The target was a MarR family winged helix-turn-helix transcriptional regulator from Pallidibacillus: MKINDNLINVYKKMVCTTHSIQEAIKQLISKYKMNYNEFSVLELLYQEGAQPIQKVGKKVLITSSSITYVVDKLEKNGYLERTPCKEDRRVMFVQITNSGTQLMDEIYPQYVEKMKRIFADCRETEMDGLVKILTKVENNAN

The starting design was a minibinder of 64 residues: MKYTREQIEFTANKLEKYYKNFLFVLKAWGSTEEEAASEDAPSIVRTAYKNVIYKLKKLEEMLQ

Modelled complex:
């Protein structure tokens, strides 16, 4: 079966775009001595609150071994805290600390500003359309 | 310089989210709001409480 060259080019553009955005984020957070995975975990907890480590790992697309290392580092630096679930101590919850919240309050406005600049030449209708397309593709890929 | 309306609204929305998280954590770990400030409360409860208080103080500062 032939593969449509346009479909493959769209996929490659998505990969390159994601990489470029991640590099821009890495540049922003580098002055805070955080790597991308640490920022992704901390930002998720900043937005969503306490939740199991496994759920965090799935949401930020980090392997089980990598999420443990990331959580260990963030906990060592005082930005998050882990606590066993009361009903099942094999389940560990993580929550952003007050120190982590203060750090993210400083970073997040800059993160939003950088996102605004990255998407500055995109109309709102174009971005809405892109989300709809990506949602269809994501659903078919699962 | 003074805070924008958008900055104040963002902080207020975050406070609401942190309060909902605090209520979730209280229920999940069997604590009351009165117990949350105690050093005897579970660490996750105390952390959730501190996050609420921090955001509340931040919002109060922004509204002055």
């Amino acid at each position: 079966m032939k593969i449509n060259d346009n479909l493959i080019n769209v996929y490659k553009k998505m990969v390159c775009t994601t990489h470029s955005i991640q590099e821009a984020i890495k540049q922003l957070i580098s002055k805070y001595k955080m790597n991308y995975n640490e920022f992704s975990v901390l930002e998720l907890l900043y937005q969503e609150g306490a939740q199991p480590i496994q759920k965090v790992g799935k949401k930020v697309l980090i392997t089980s071994s990598s999420i443990t290392y990331v959580v260990d580092k963030l906990e060592k630096n005082g930005y998050l805290e882990r606590t066993p679930c009361k009903e099942d101590r094999r389940v560990m919850f993580v929550q952003i600390t007050n120190s982590g919240t203060q750090l993210m309050d400083e970073i997040y406005p800059q993160y939003v500003e950088k996102m605004k600049r990255i998407f500055a030449d995109c109309r709102e209708t174009e971005m809405d359309g892109l989300v709809k397309i990506l949602t269809k593709v994501e659903n078919n890929a699962n | 310089m003074k805070y924008t309306r958008e900055q104040i609204e963002f902080t207020a929305n975050k406070l609401e989210k942190y309060y909902k998280n605090f209520l979730f954590v209280l229920k999940a770990w069997g604590s009351t709001e009165e117990e949350a400030a105690s050093e005897d409360a579970p660490s996750i409860v105390r952390t959730a409480y501190k996050n609420v208080i921090y955001k509340l103080k931040k919002l109060e500062e922004m509204l002055q």

Nothing here was measured: every structure, contact and outcome is a computed prediction.

The site spanned a target helix and loop at Tyr46 to Ala50, strands carrying Glu81, Thr83, Phe93 and Gln95, and a helical face from Asn98 to Tyr108. The binder covered it with helices 1 and 3, using a mix of packing and polar contacts. Each new design was made from the best one so far, called the incumbent, and compared with it.

## Design 1: Y18A

Binder Tyr18, in helix 1, packed against target Thr101 and hydrogen-bonded to it. Y18A likely disfavored complex formation, and strongly, so the starting design stayed. The variant could not be placed reliably on the target. Alanine removes both ring and hydroxyl, so this edit alone could not show which mattered.

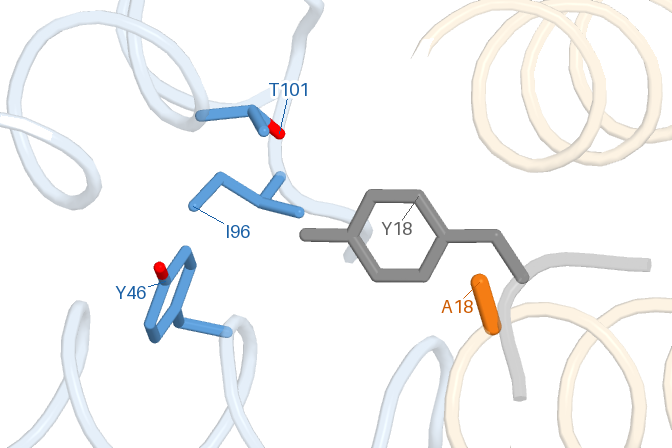
Y18A near target Tyr46, Ile96 and Thr101, with the old side chain gray, the new one orange and target residues blue. Only one of the repeated predictions is pictured each time, with dashes for its possible hydrogen bonds; the text counts only contacts that most of the models share.

## Design 2: T47L/Y54H

Both edits fell in helix 3. Binder Thr47 hydrogen-bonded to target Glu81 and lay against it and Gln95, while binder Tyr54 covered target Asn98, Thr101 and Gln102 and hydrogen-bonded to Asp105. Carrying T47L/Y54H, the binder was predicted to bind much less readily, and the pair was dropped. No dependable complex emerged. Leucine lacks threonine's hydroxyl and histidine has less reach than tyrosine, so either could have been responsible.

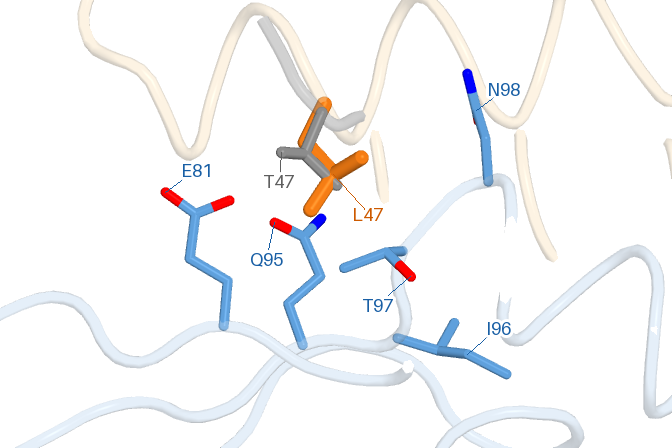
T47L with target Glu81 and Gln95 to Asn98.

## Design 3: A28I/E39P

Binder Ala28, in helix 1, grazed target Lys86, and binder Glu39 sat in a loop with no lasting target contact. The predicted outcome for A28I/E39P, against the incumbent, was a gain, and both edits were kept. Ile28 reached target Phe93, Pro39 stayed off the interface, and binder Lys17 gained a hydrogen bond to target Gln47. Added hydrophobic contact or a stiffer loop might explain the gain.

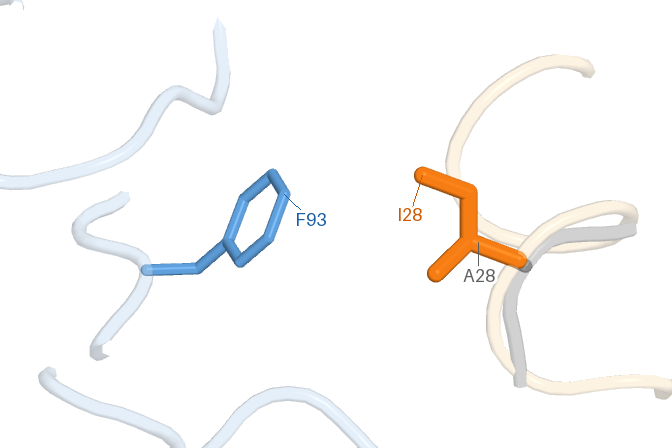
A28I beside target Phe93.

## Design 4: F24Y/V25Q

In binder helix 1, Phe24 rested on target Phe93, and its neighbor Val25 brushed target Ala50 and Gln95. With F24Y/V25Q included, the binder was expected to fall far short of the incumbent, which stayed. Its position on the target became uncertain. Both edits added polar groups, which may have been costly to bury without partners.

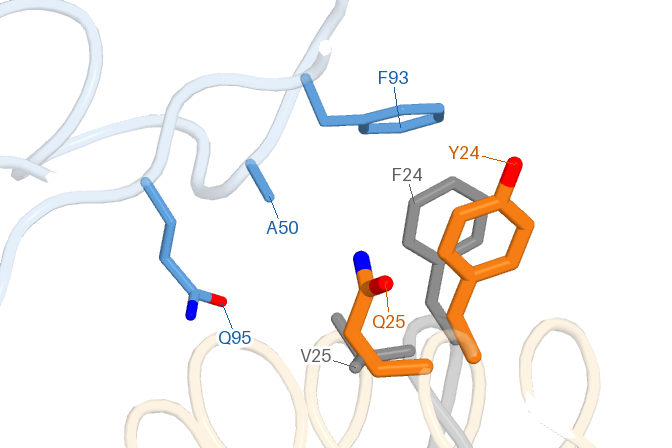
F24Y/V25Q with target Ala50, Phe93 and Gln95.

## Design 5: A48Y

Binder Ala48, in helix 3, made only glancing contact with target Gln95. Predicted affinity after A48Y was greatly reduced, and alanine was retained. The modelled complex was too uncertain to supply contacts. A plausible reading is that the space beside Gln95 could hold a methyl group but not an aromatic ring: light contact need not mean spare room.

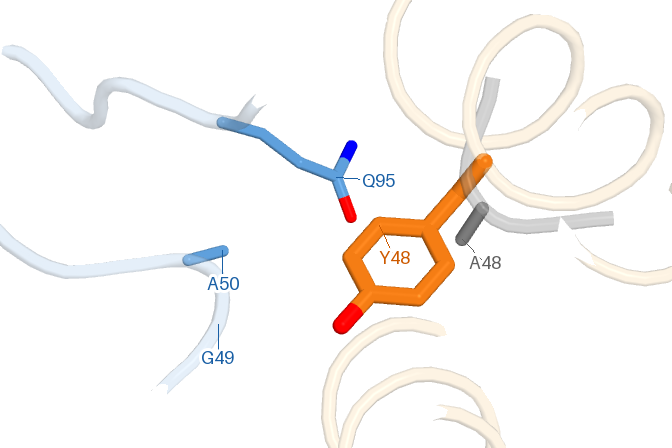
A48Y laid onto the incumbent's pose, with target Gly49, Ala50 and Gln95.

## Design 6: Y18F

Binder Tyr18 still lay against target Thr101 and hydrogen-bonded to it, and this edit removed only its hydroxyl. Y18F likely favored complex formation by a wide margin, and the design became the incumbent. Phe18 packed against target Tyr46 as well as Thr101, and the hydrogen bond from binder Asn51 to target Asn98 moved from backbone to side chain. Read alongside Y18A, this suggested that the ring was the useful part and sat better without a polar tip.

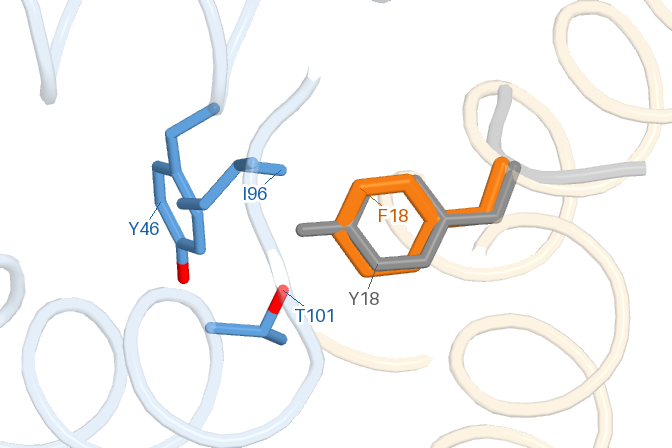
Y18F among target Tyr46, Ile96 and Thr101.

## Design 7: K17E/Y54I

Binder Lys17, in helix 1, hydrogen-bonded to target Gln47. Binder Tyr54 lay over target Thr101 and Gln102 and hydrogen-bonded to Asp105. Given K17E/Y54I, the binder was predicted to bind less readily, and neither edit was kept. Glu17 only skimmed target Tyr46 and Gln47, and Ile54 held no steady contact, although binder Lys50 now met target Asn98. Either position's lost contacts could account for the decline.

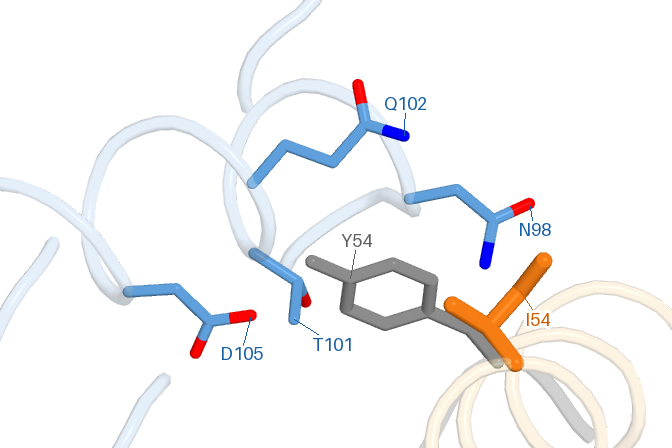
Y54I with target Asn98, Thr101, Gln102 and Asp105.

## Design 8: F10R

Binder Phe10, in helix 1, packed against target Tyr46 and Tyr108 in the incumbent. The computed binding outcome for F10R was a loss, so phenylalanine stayed. Arg10 made only marginal contact with target Tyr108 and Pro109. A flexible, charged side chain was probably a poor substitute for a flat nonpolar ring on this aromatic patch.

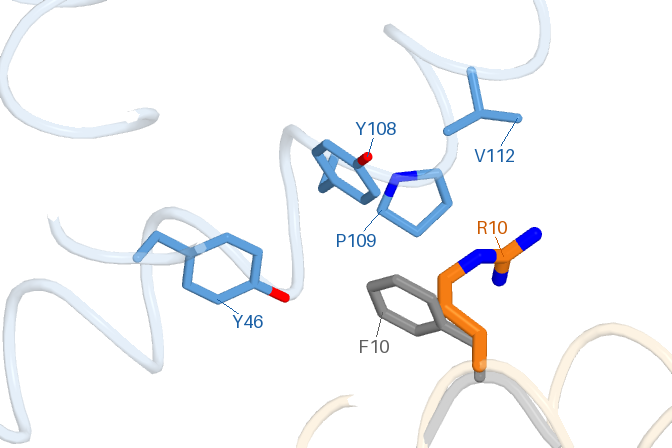
F10R near target Tyr46, Tyr108, Pro109 and Val112.

## Design 9: N21F/I28V

Binder Asn21, in helix 1, sat against target Gly49 and hydrogen-bonded to the Ala50 backbone and to Gln95. Binder Ile28 at this stage only grazed target Lys86. As long as N21F/I28V was included, the binder was predicted to trail far behind the incumbent, and the pair was discarded. No trustworthy pose was found. Phenylalanine is bulkier than asparagine and cannot make its hydrogen bonds, a plausible cause, though I28V was not tested separately.

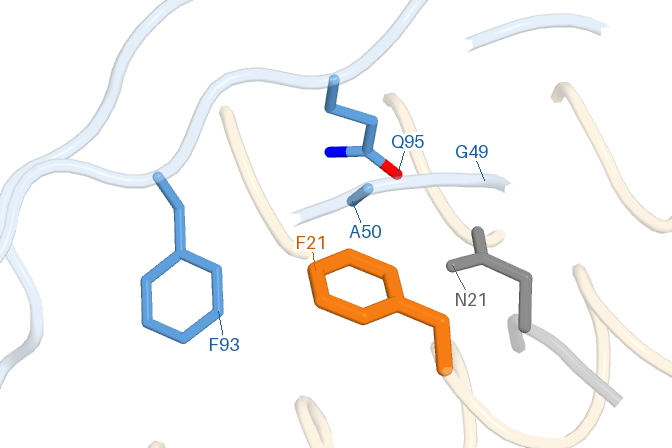
N21F with target Gly49, Ala50, Phe93 and Gln95.

## Design 10: F22L/K55Y

Binder Phe22, in helix 1, had no persistent target contact, while binder Lys55, in helix 3, formed a salt bridge with target Asp105. Modelled affinity after F22L/K55Y improved, and both edits were carried forward.

Leu22 remained off the interface, whereas Tyr55 packed against target Thr101 and Asp105 and hydrogen-bonded to the latter. Binder Phe18 also reached target Ile96, binder Lys50 met target Asn98, and binder Asn51 regained its bond to that residue's backbone, while binder Lys14 lost its bond to target Gln47. Tyrosine may have added buried surface while preserving a polar link, but Leu22 could have contributed indirectly.

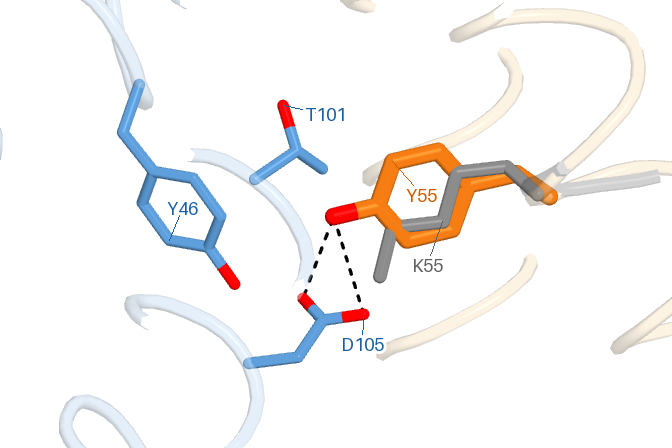
K55Y with target Tyr46, Thr101 and Asp105.

## Design 11: K14R/I44T

Binder Lys14, in helix 1, lay along target Tyr46 and hydrogen-bonded to its backbone. Binder Ile44, in helix 3, packed against target Thr83 and Gln95, with its own backbone bonded to Glu81 and Gln95. K14R/I44T likely disfavored complex formation and was set aside.

Arg14 reproduced the lysine's contacts. Thr44 added hydrogen bonds to target Glu81 and Thr83 but stopped packing against Gln95. Binder Trp29 lost a backbone bond to target Lys86, and binder Thr47 and Lys50 lost packing against target Thr97 and Asn98, respectively. New hydrogen bonds must compete with water, and these perhaps failed to repay the losses.

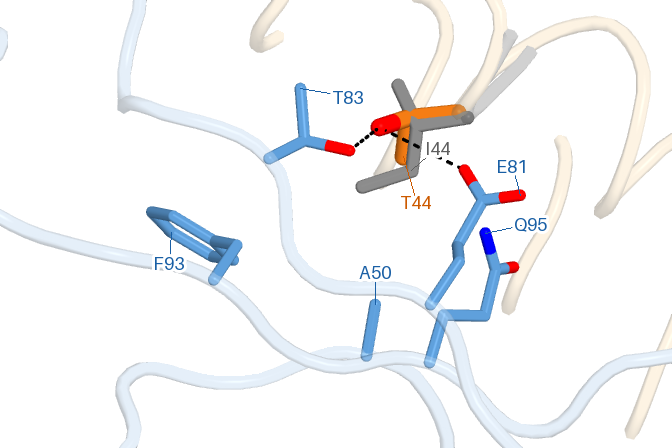
I44T with target Glu81, Thr83, Phe93 and Gln95.

## Design 12: I28A

Binder Ile28 rested on target Phe93 in the incumbent. With I28A restoring the original residue, the binder was predicted to bind about as before, and the incumbent stayed. Ala28 merely brushed target Lys86, and some packing shifted elsewhere. Isoleucine thus seemed dispensable here, hinting that E39P mattered in design 3, although other positions had changed since.

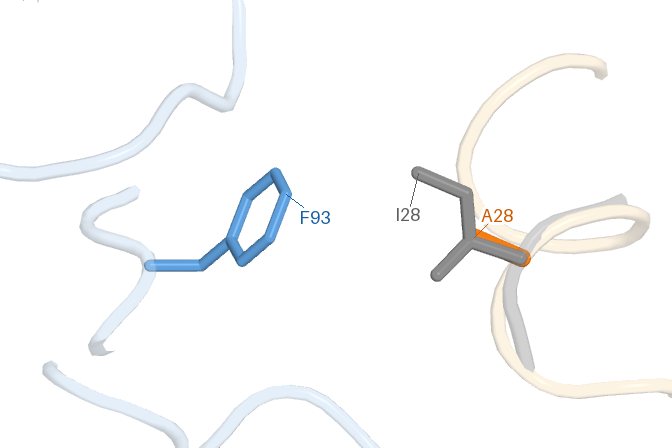
I28A beside target Phe93.

## Design 13: F24M

Binder Phe24 also lay against target Phe93. Relative to the incumbent, the predicted outcome for F24M was a wash, and the edit was not adopted. Met24 packed against target Ala50 instead, and target Asn98 exchanged its contact with binder Lys50 for one with binder Tyr54. The position apparently accepted another sizeable nonpolar side chain without requiring a ring.

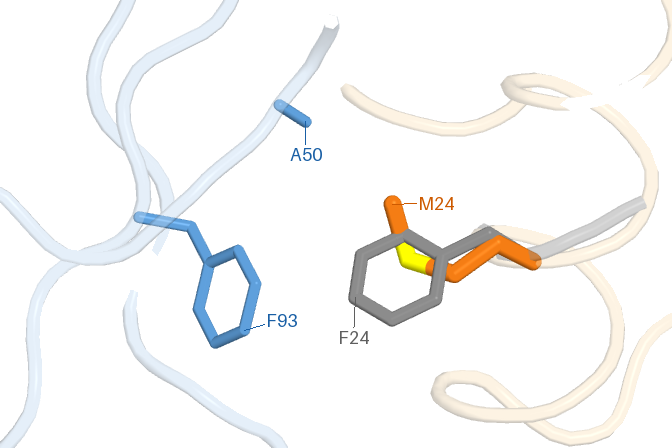
F24M with target Ala50 and Phe93.

## Design 14: V25T/K58E

Binder Val25 lightly touched target Ala50 and Gln95, and binder Lys58, in helix 3, formed a salt bridge with target Asp105. With V25T/K58E present, the binder was expected to underperform the incumbent severely, and both edits were dropped. It had no reliable placement. Glu58 may have repelled Asp105, but this was also the second large loss involving a polar residue at position 25.

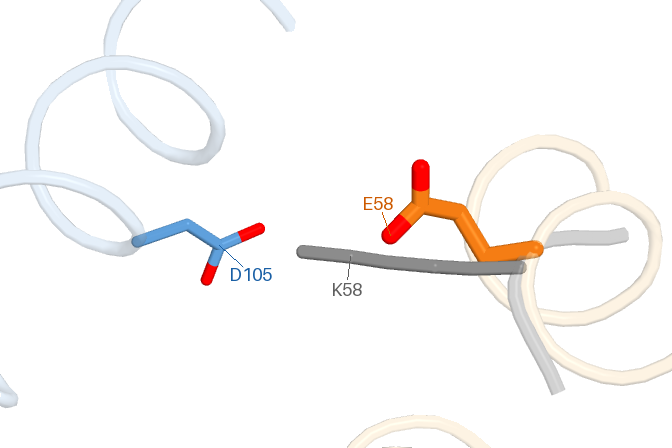
K58E beside target Asp105.

## Design 15: G30Y

Binder Gly30, in a loop, scarcely touched target Lys86. Computed affinity after G30Y was sharply reduced, so glycine stayed. Tyr30 found no stable partner. Neighboring Trp29 lost its packing against target Cys85 and its backbone bond to Lys86, and binder Lys50 left target Asn98. Glycine permits backbone angles that other residues resist, and may thereby have kept Trp29 in position.

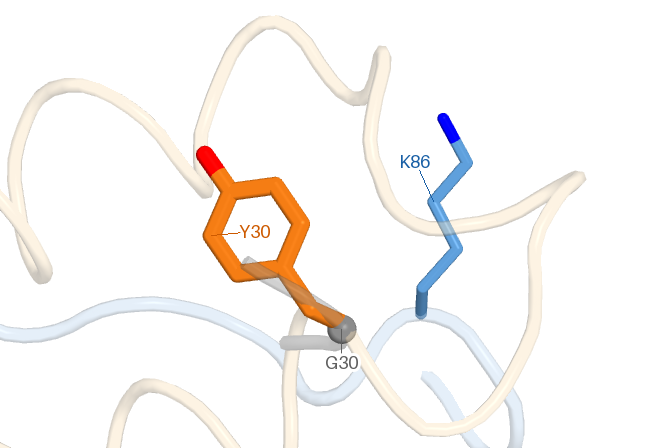
G30Y near target Lys86.

## Design 16: G30D/Y54S

Binder Gly30 grazed target Lys86, while binder Tyr54 covered target Thr101, Gln102 and Asp105 and hydrogen-bonded to the last. Bearing G30D/Y54S, the binder was predicted to bind less readily, and the incumbent stood. Asp30 still only brushed Lys86, and Ser54 offered just a hydrogen bond to target Asn98. Binder Asn51 lost its bond to that side chain, and binder Trp29 again lost its backbone bond to Lys86. A disturbed loop, the missing ring or both could explain the loss.

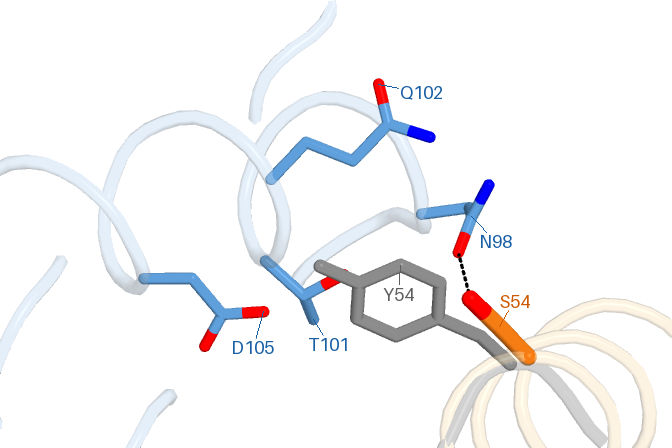
Y54S with target Asn98, Thr101, Gln102 and Asp105.

## What this target wants from a binder

Design 10 was the best overall, carrying Y18F/F22L/A28I/E39P/K55Y: MKYTREQIEFTANKLEKFYKNLLFVLKIWGSTEEEAASPDAPSIVRTAYKNVIYYLKKLEEMLQ

It was predicted to bind far better than the starting design, and its interface was modelled with confidence.

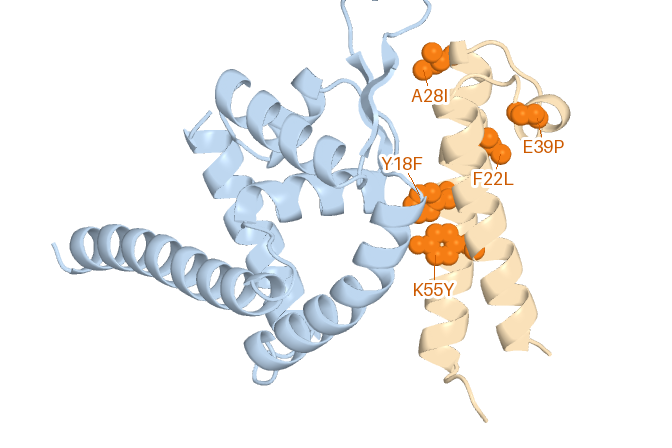
The final complex, with the target pale blue, the binder pale orange and side chains that differ from the start as orange spheres.

In binder helix 1, the predictions favored nonpolar rings: Phe10 against target Tyr108, and Phe18 against target Tyr46, Ile96 and Thr101. Y18F was the only gain traceable to a single edit. Near target Phe93 there was more latitude, with phenylalanine or methionine serving at binder position 24, and isoleucine or alanine at 28.

In helix 3, the favored design set Tyr54, Tyr55 and Lys58 around target Asp105, and nonpolar Ile44 against target Thr83 and Gln95. It also kept compact hydrogen-bonding side chains: binder Asn21 toward target Ala50 and Gln95, and binder Thr47 toward target Glu81. The evidence for these came from paired edits and was less certain. Binder Trp29, Ser43 and Asn51 also carried the interface but were never varied.

The predictions argued against a bulky ring at binder position 48, alanine at 18, arginine at 10 and replacing Gly30, and more tentatively against polar residues at 25 or negative charge at 58. Overall, they favored close aromatic packing on the target's helices, with the hydrogen bonds to its strands preserved.